User: The target is excinuclease ABC subunit B from Rhodobacterales, possibly just one domain of it. Where does this 93-residue minibinder sit?

Target: MTLRAPLILIAAMAPTMGQAWSFSPDPICTLTHQADAAEIAITYDDSLPEYALFITLRQGEWPASASFEMTFQGGIPVTIGTTRHVISADGATLSVRDRGFGNVLDGIEFNAGLAALAGGARVTADTRDAAEAVQAFRACPADIPALS

Starting binder: MSKVKVKFPVPEEIREQGVKEAVAEFDKETGELKIKLRYSGGLDFNIYIFSKEDLEKYGFTFDEKTLTDPDLDIFELLDELKERVREKRKEER

Co-folded model of the target and the binder:
Amino acid sequence: MTLRAPLILIAAMAPTMGQAWSFSPDPICTLTHQADAAEIAITYDDSLPEYALFITLRQGEWPASASFEMTFQGGIPVTIGTTRHVISADGATLSVRDRGFGNVLDGIEFNAGLAALAGGARVTADTRDAAEAVQAFRACPADIPALS
Amino acid sequence: MSKVKVKFPVPEEIREQGVKEAVAEFDKETGELKIKLRYSGGLDFNIYIFSKEDLEKYGFTFDEKTLTDPDLDIFELLDELKERVREKRKEER
């Protein structure tokens, strides 16, 4: 049993499959990451315009909390917080919306890890390989900056 | 007092990005620099915390006089730190 034919296929796929953070322009600009305990998504809808952060737990619910905090470490450390987060009806998704996410994007791009905290619940994620996906997200909608 | 705290003006272009307030605090005993930006949006604040080791890693020497220098622009400092992180990452690749 030989594996030499799959070697070419593996080499072609390795650059795209190795990223933990991914970017998609469709249907709206979206940056996503599958962390161990949660899916993290950041969107930009240019028709609003508005950024949004979504952290969806794989199990359990976000506890009610007066504040939501993100900490970023391993580069340019930063702590970001708000009292205007929303927890979904099923409790699984915490969201924050704003017209500007430059601080969140800087946190992800320039650090090695993040922690998101609300009410004693804590989600962590590795951001060491996020910089290229974040840069693509900042340029999105890429057609709009390229057309303007 | 072990801590020096300075409020910085926020230029027009930075206010248009949503920043309302910028305050820096330097701890003379630990060498820690904190920069607090308050935003008007959904993420209402952010605090940059640089240990002495972090500042030295990126080639900055900070003391009480540095923070009270009337020519210091805290936003230019943050931009310089970002650039040095980018450069260090390129050297490591």

Model: It pairs a strand with the target's strand around Thr79 and Gly81. A binder loop reaches toward target Arg84 and Asp98, while a helix covers target Ile76 and Phe110. All structures and outcomes here are predictions, with no measurements behind them.

User: Call the best design so far the parent sequence. The first trial is Tyr58→Ser, at a helix residue that grazes target Gly75. What does it do to affinity?

Model: It leaves predicted affinity about the same, so the parent sequence stays. Ser58 makes no steady contact, and the original touch probably contributes little.

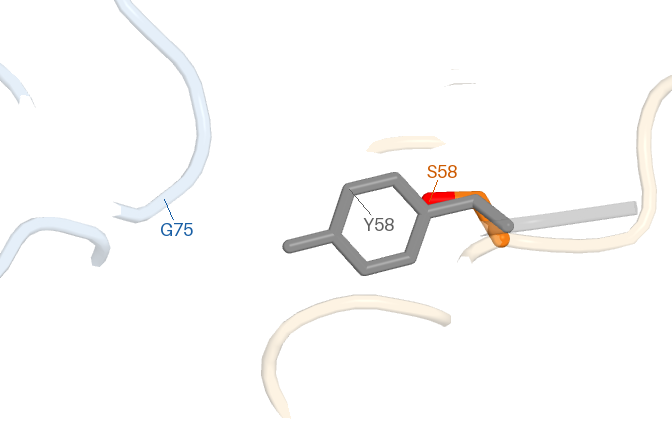
Tyr58→Ser beside target Gly75, with the old side chain gray, the new one orange and target residues blue. Each close-up shows one of several predicted models, with close polar atoms joined by dashes; a bond that most other predictions lack is treated as absent in the text.

User: Loop residue Leu43 rests against target Ile80, Thr82, Val96 and Val104. Is Leu43→Val a predicted improvement?

Model: No, roughly equal, so leucine stays. Valine reaches only target Ile80 and Gly81, but a smaller hydrophobic side chain apparently suffices.

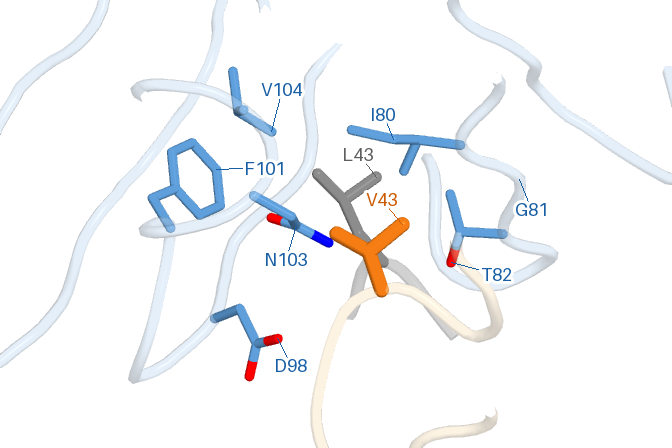
Leu43→Val among target Ile80, Gly81, Thr82 and Val104.

User: Strand residue Phe45 lies against target Gly81, and their backbones hydrogen-bond. True or false: Phe45→Thr costs binding.

Model: False; predicted binding is retained, though the edit is not adopted. Threonine loses the packing but keeps the backbone bond, which may matter more.

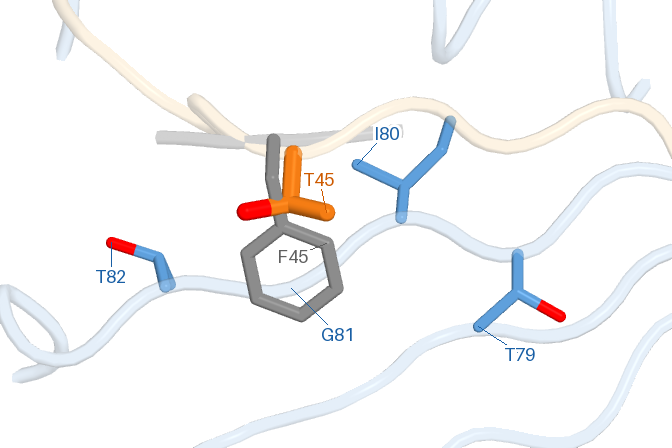
Phe45→Thr along target Thr79 to Thr82.

User: Loop residue Gly41 hydrogen-bonds to target Arg84 through its backbone. What is the expected effect of Gly41→Asp?

Model: Essentially none is expected, so glycine stays. Aspartate forms a salt bridge with Arg84, but binder Asp44 loses its backbone bond to target Gly81 and sits near the like-charged target Asp98. These changes may cancel.

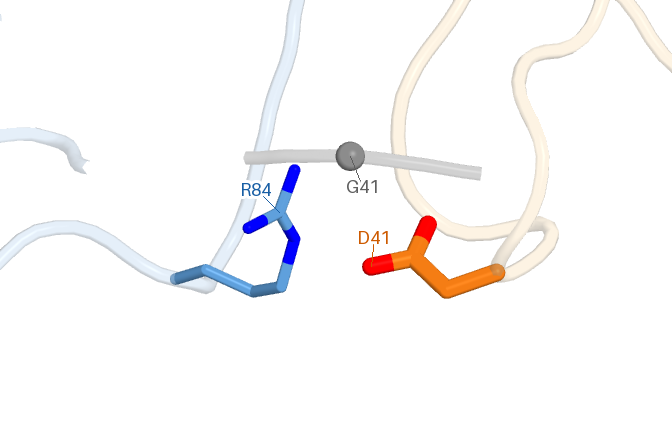
Gly41→Asp near target Arg84, with the old binder laid onto the new pose.

User: Tyr58→Phe, again at the light contact with target Gly75: keep or toss?

Model: Either, as predicted binding is unaffected; tyrosine stays. Phenylalanine has no lasting contact, suggesting, like serine, that this position matters little here.

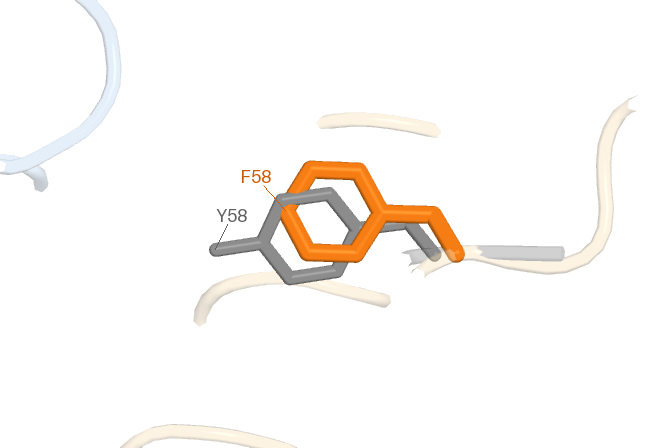
Tyr58→Phe, with the old binder laid onto the new pose.

User: Helix residue Arg89 leans on target Phe110 and hydrogen-bonds to the backbone of target Glu109, Phe110 and Asn111. What does Arg89→His do to affinity?

Model: Modelled affinity holds level, and arginine stays. Histidine keeps only the Phe110 packing, so those hydrogen bonds seem dispensable.

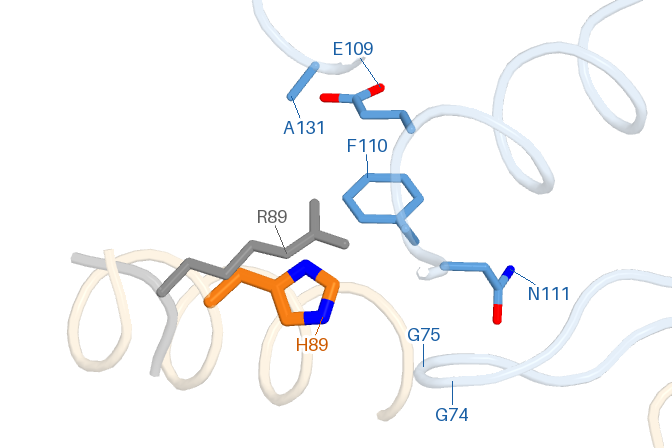
Arg89→His near target Glu109, Phe110 and Asn111.

User: Arg86, on the same helix, also touches target Phe110. Is Arg86→Phe predicted to improve on the parent sequence?

Model: No, it is a step backward and is dropped. The variant cannot be placed reliably on the target, so contacts cannot explain why.

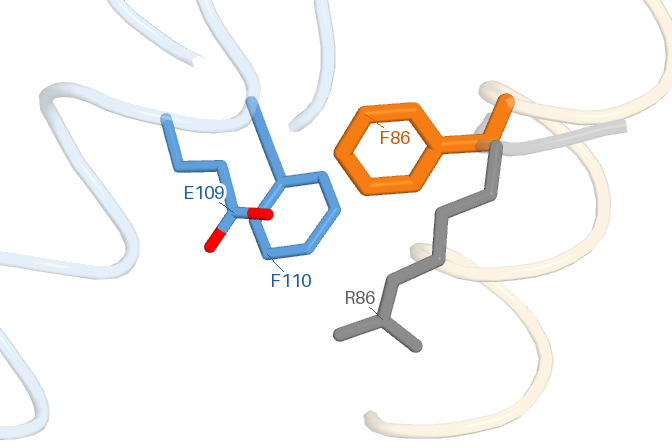
Arg86→Phe laid onto the earlier design's pose, near target Glu109 and Phe110.

User: Loop residue Gly42 bonds through its backbone to target Asp98. True or false: Gly42→Lys costs binding.

Model: False; it gains predicted binding and becomes the parent sequence. Lysine keeps that bond, adds one from its backbone to target Thr82 and lies against target Arg84. Binder Leu43 also reaches target Phe101, so the loop may be better seated.

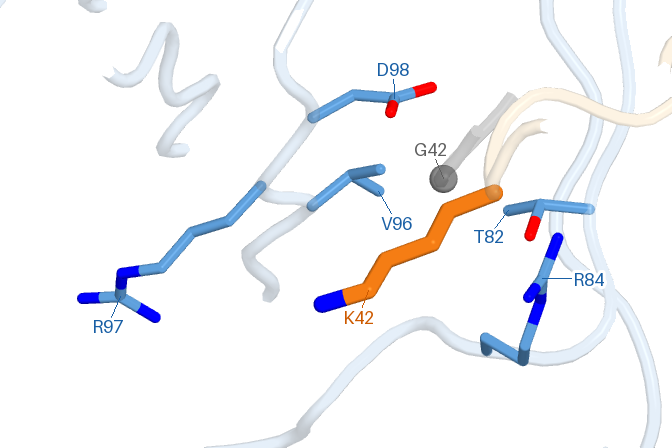
Gly42→Lys among target Thr82, Arg84 and Asp98.

User: What is the expected effect of Gly41→Arg, at the glycine whose backbone bonds to target Arg84?

Model: It is expected to diminish binding, so glycine stays. Arginine lands near target Arg84 and Arg99, and binder Lys42 loses its Arg84 packing and both backbone bonds. Crowded positive charges may unsettle this version of the loop.

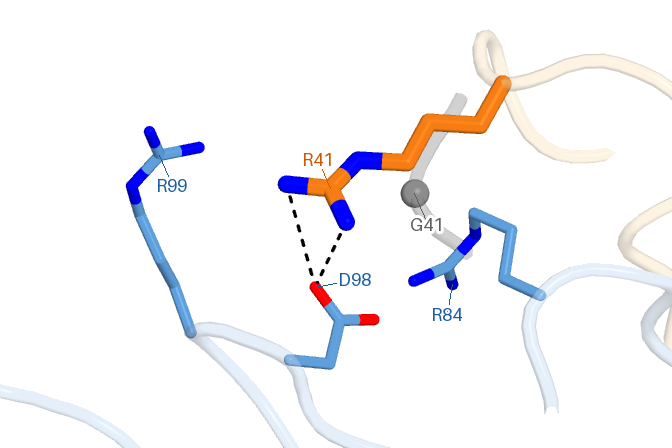
Gly41→Arg near target Arg84 and Arg99, with the old binder laid onto the new pose.

User: Strand residue Asn46 sits against target Ile80 and Asn103. Asn46→Ser: keep or toss?

Model: Keep; predicted binding improves, giving a new parent sequence. Serine only brushes target Val78, Thr79, Ile80 and Asn103, but binder Asp44 gains contacts with target Thr82 and Thr83. A smaller side chain may let the strand settle.

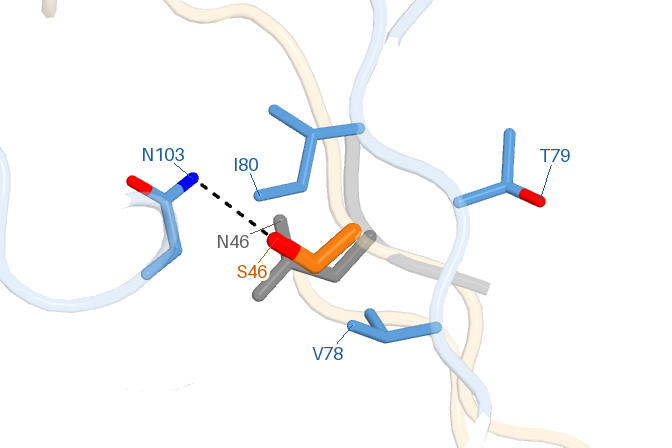
Asn46→Ser near target Val78, Ile80 and Asn103.

User: Binder Lys42 now touches target Arg84, Arg97 and Asp98, with backbone bonds to target Thr82 and Asp98. What does Lys42→Arg do to affinity?

Model: Computed affinity is about unchanged, so lysine stays. Arginine keeps both bonds and adds a salt bridge to target Glu50, perhaps too exposed to water to help.

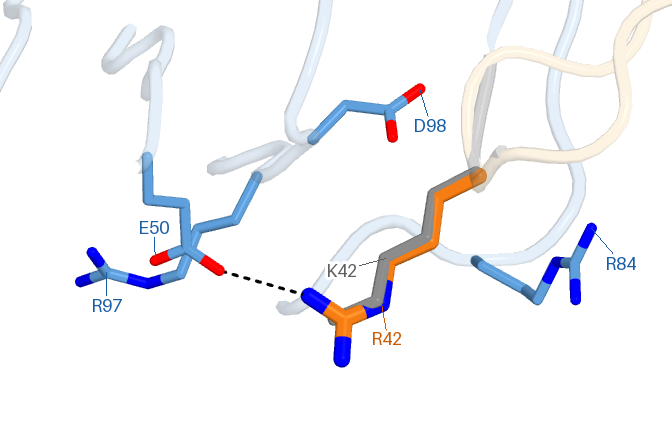
Lys42→Arg near target Glu50, Arg84 and Asp98.

User: Strand residue Asp44 pairs backbones with target Gly81, touches Thr82, bonds to the Thr83 backbone and forms a salt bridge with Arg84. Is Asp44→Asn a predicted improvement?

Model: No, a large step backward, so aspartate stays. Only the Gly81 pairing survives. The two side chains are similar in size, so the negative charge is probably what counts.

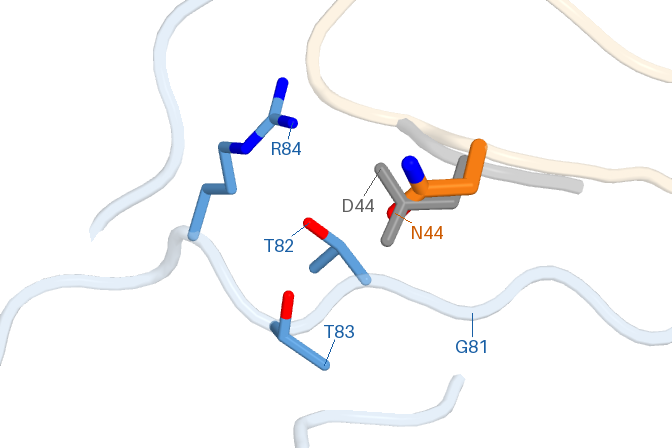
Asp44→Asn along target Gly81 to Arg84.

User: Lys42→Gly removes the side chain lying against target Arg84, Arg97 and Asp98. True or false: it costs binding.

Model: False; predicted binding rises, and this becomes the parent sequence. Glycine keeps both backbone bonds and adds one to the backbone of target Arg97. This reverses an earlier favorable edit, but binder Ser46 is now present, so the loop's preference seems to depend on the adjoining strand.

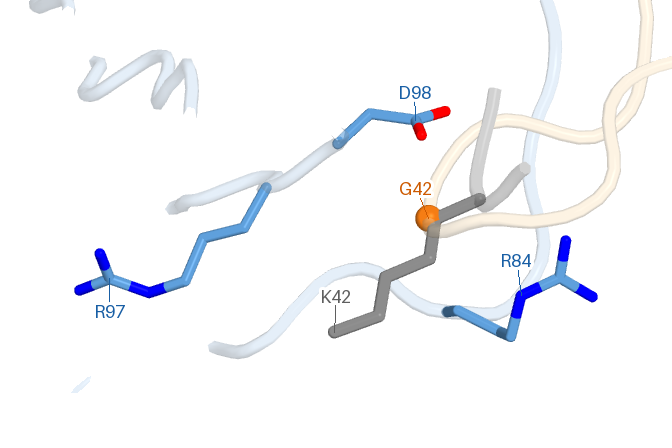
Lys42→Gly near target Arg84, Arg97 and Asp98.

User: Strand residue Tyr48 contacts target Val78, Asn103 and Asp106, hydrogen-bonding to the last. What is the expected effect of Tyr48→Val?

Model: It is expected to diminish binding greatly, so tyrosine stays. Valine touches only Val78, and binder Tyr39 loses a hydrogen bond to target Asn103. Valine is probably too short to reach the target's helix.

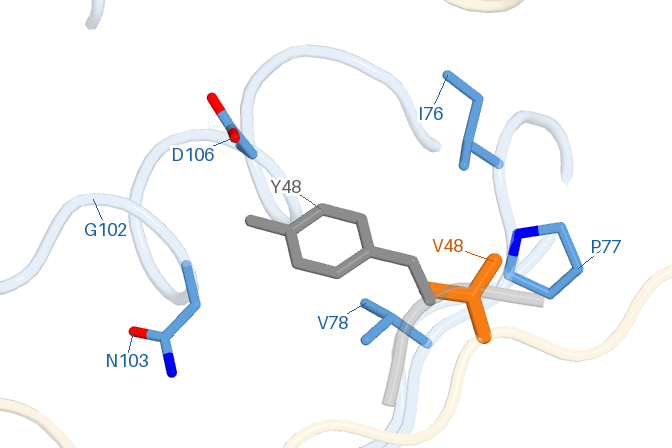
Tyr48→Val near target Val78, Asn103 and Asp106.

User: In the loop, Ser40 grazes target Arg84 and Gly41 bonds to it; on the strand, Phe50 touches target Ile76. Ser40→Ile + Gly41→Arg + Phe50→Ile: keep or toss?

Model: Keep; modelled binding improves, and all three enter the parent sequence. Ile40 brushes target Asp98, Arg41 lies along target Arg99, and Ile50 has no steady contact. Binder Leu43 regains target Ile80 and Thr82, suggesting a reseated loop. No single edit can take the credit, and Arg41 is unfavorable alone in the earlier setting.

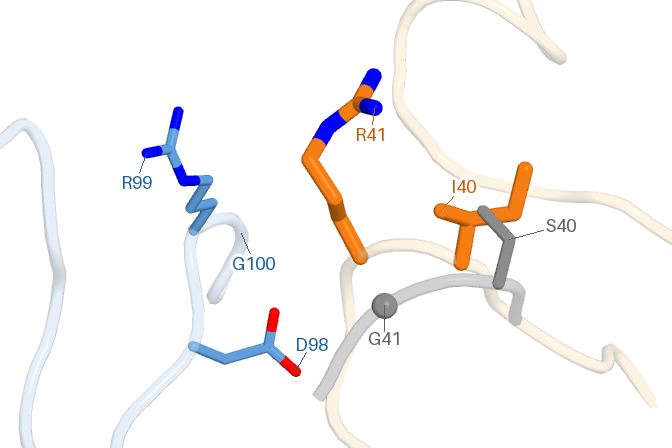
Ser40→Ile + Gly41→Arg near target Asp98 and Arg99, with the old binder laid onto the new pose.

User: The backbone of binder Gly42 now bonds to target Asp98 and Asn103. What does Gly42→Ser do to affinity?

Model: It reduces predicted affinity, so glycine stays. Serine keeps those bonds and adds others to target Gly100, so the contacts do not explain the loss. This loop shape may favor glycine's flexibility.

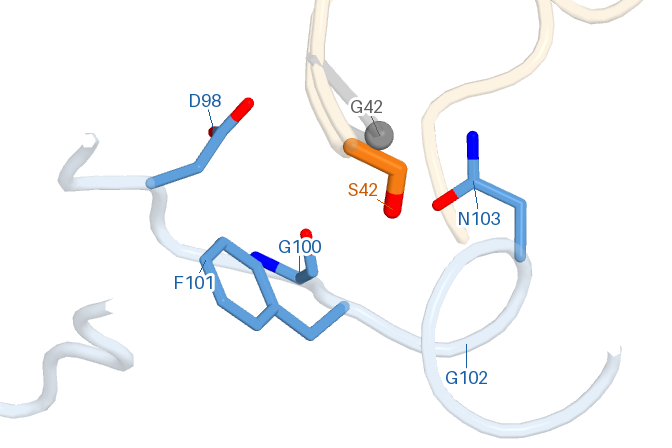
Gly42→Ser near target Asp98, Gly100 and Asn103.

User: Which design is best overall?

Model: The one carrying Ser40→Ile + Gly41→Arg + Asn46→Ser + Phe50→Ile. It is predicted to bind far better than the start, with a confidently modelled interface.

Its sequence: MSKVKVKFPVPEEIREQGVKEAVAEFDKETGELKIKLRYIRGLDFSIYIISKEDLEKYGFTFDEKTLTDPDLDIFELLDELKERVREKRKEER

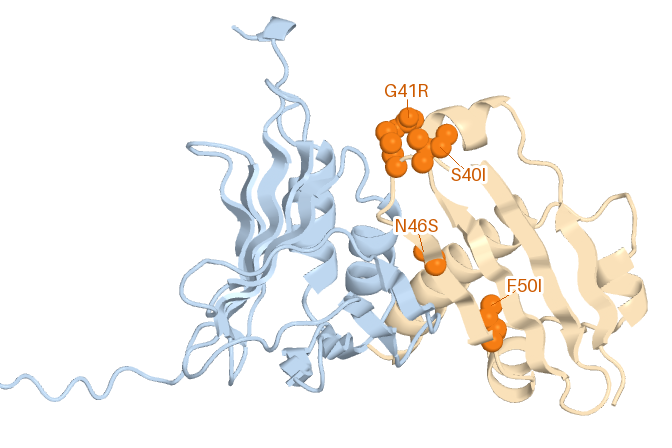
The whole final complex, with the target pale blue, the binder pale orange and side chains that differ from the start as orange spheres.

User: What does this target want from a binder?

Model: The predictions favor a strand whose backbone pairs with target Thr79 and Gly81 through binder positions 44, 45 and 47. Along it, they favor negatively charged Asp44 facing target Arg84, a small Ser46 beside target Asn103, and a large aromatic Tyr48 over target Ile76 and Val78. Asparagine at 44 and valine at 48 bring the largest predicted losses.

In the binder's loop, they favor a hydrophobic residue at 43, against target Ile80, Val96, Phe101 and Val104. Positions 41 and 42 depend on their surroundings: the best design has arginine followed by glycine, while Arg41 beside Lys42 fares worse, as does Ser42.

On the binder's helix, Lys82, Val85, Arg86 and Arg89 cover target Phe110, with Lys82 also forming a salt bridge to target Asp106. The predictions disfavor phenylalanine at 86 but tolerate the side chains tried at 45, 58 and 89. An extra salt bridge or hydrogen bond does not by itself ensure better predicted binding.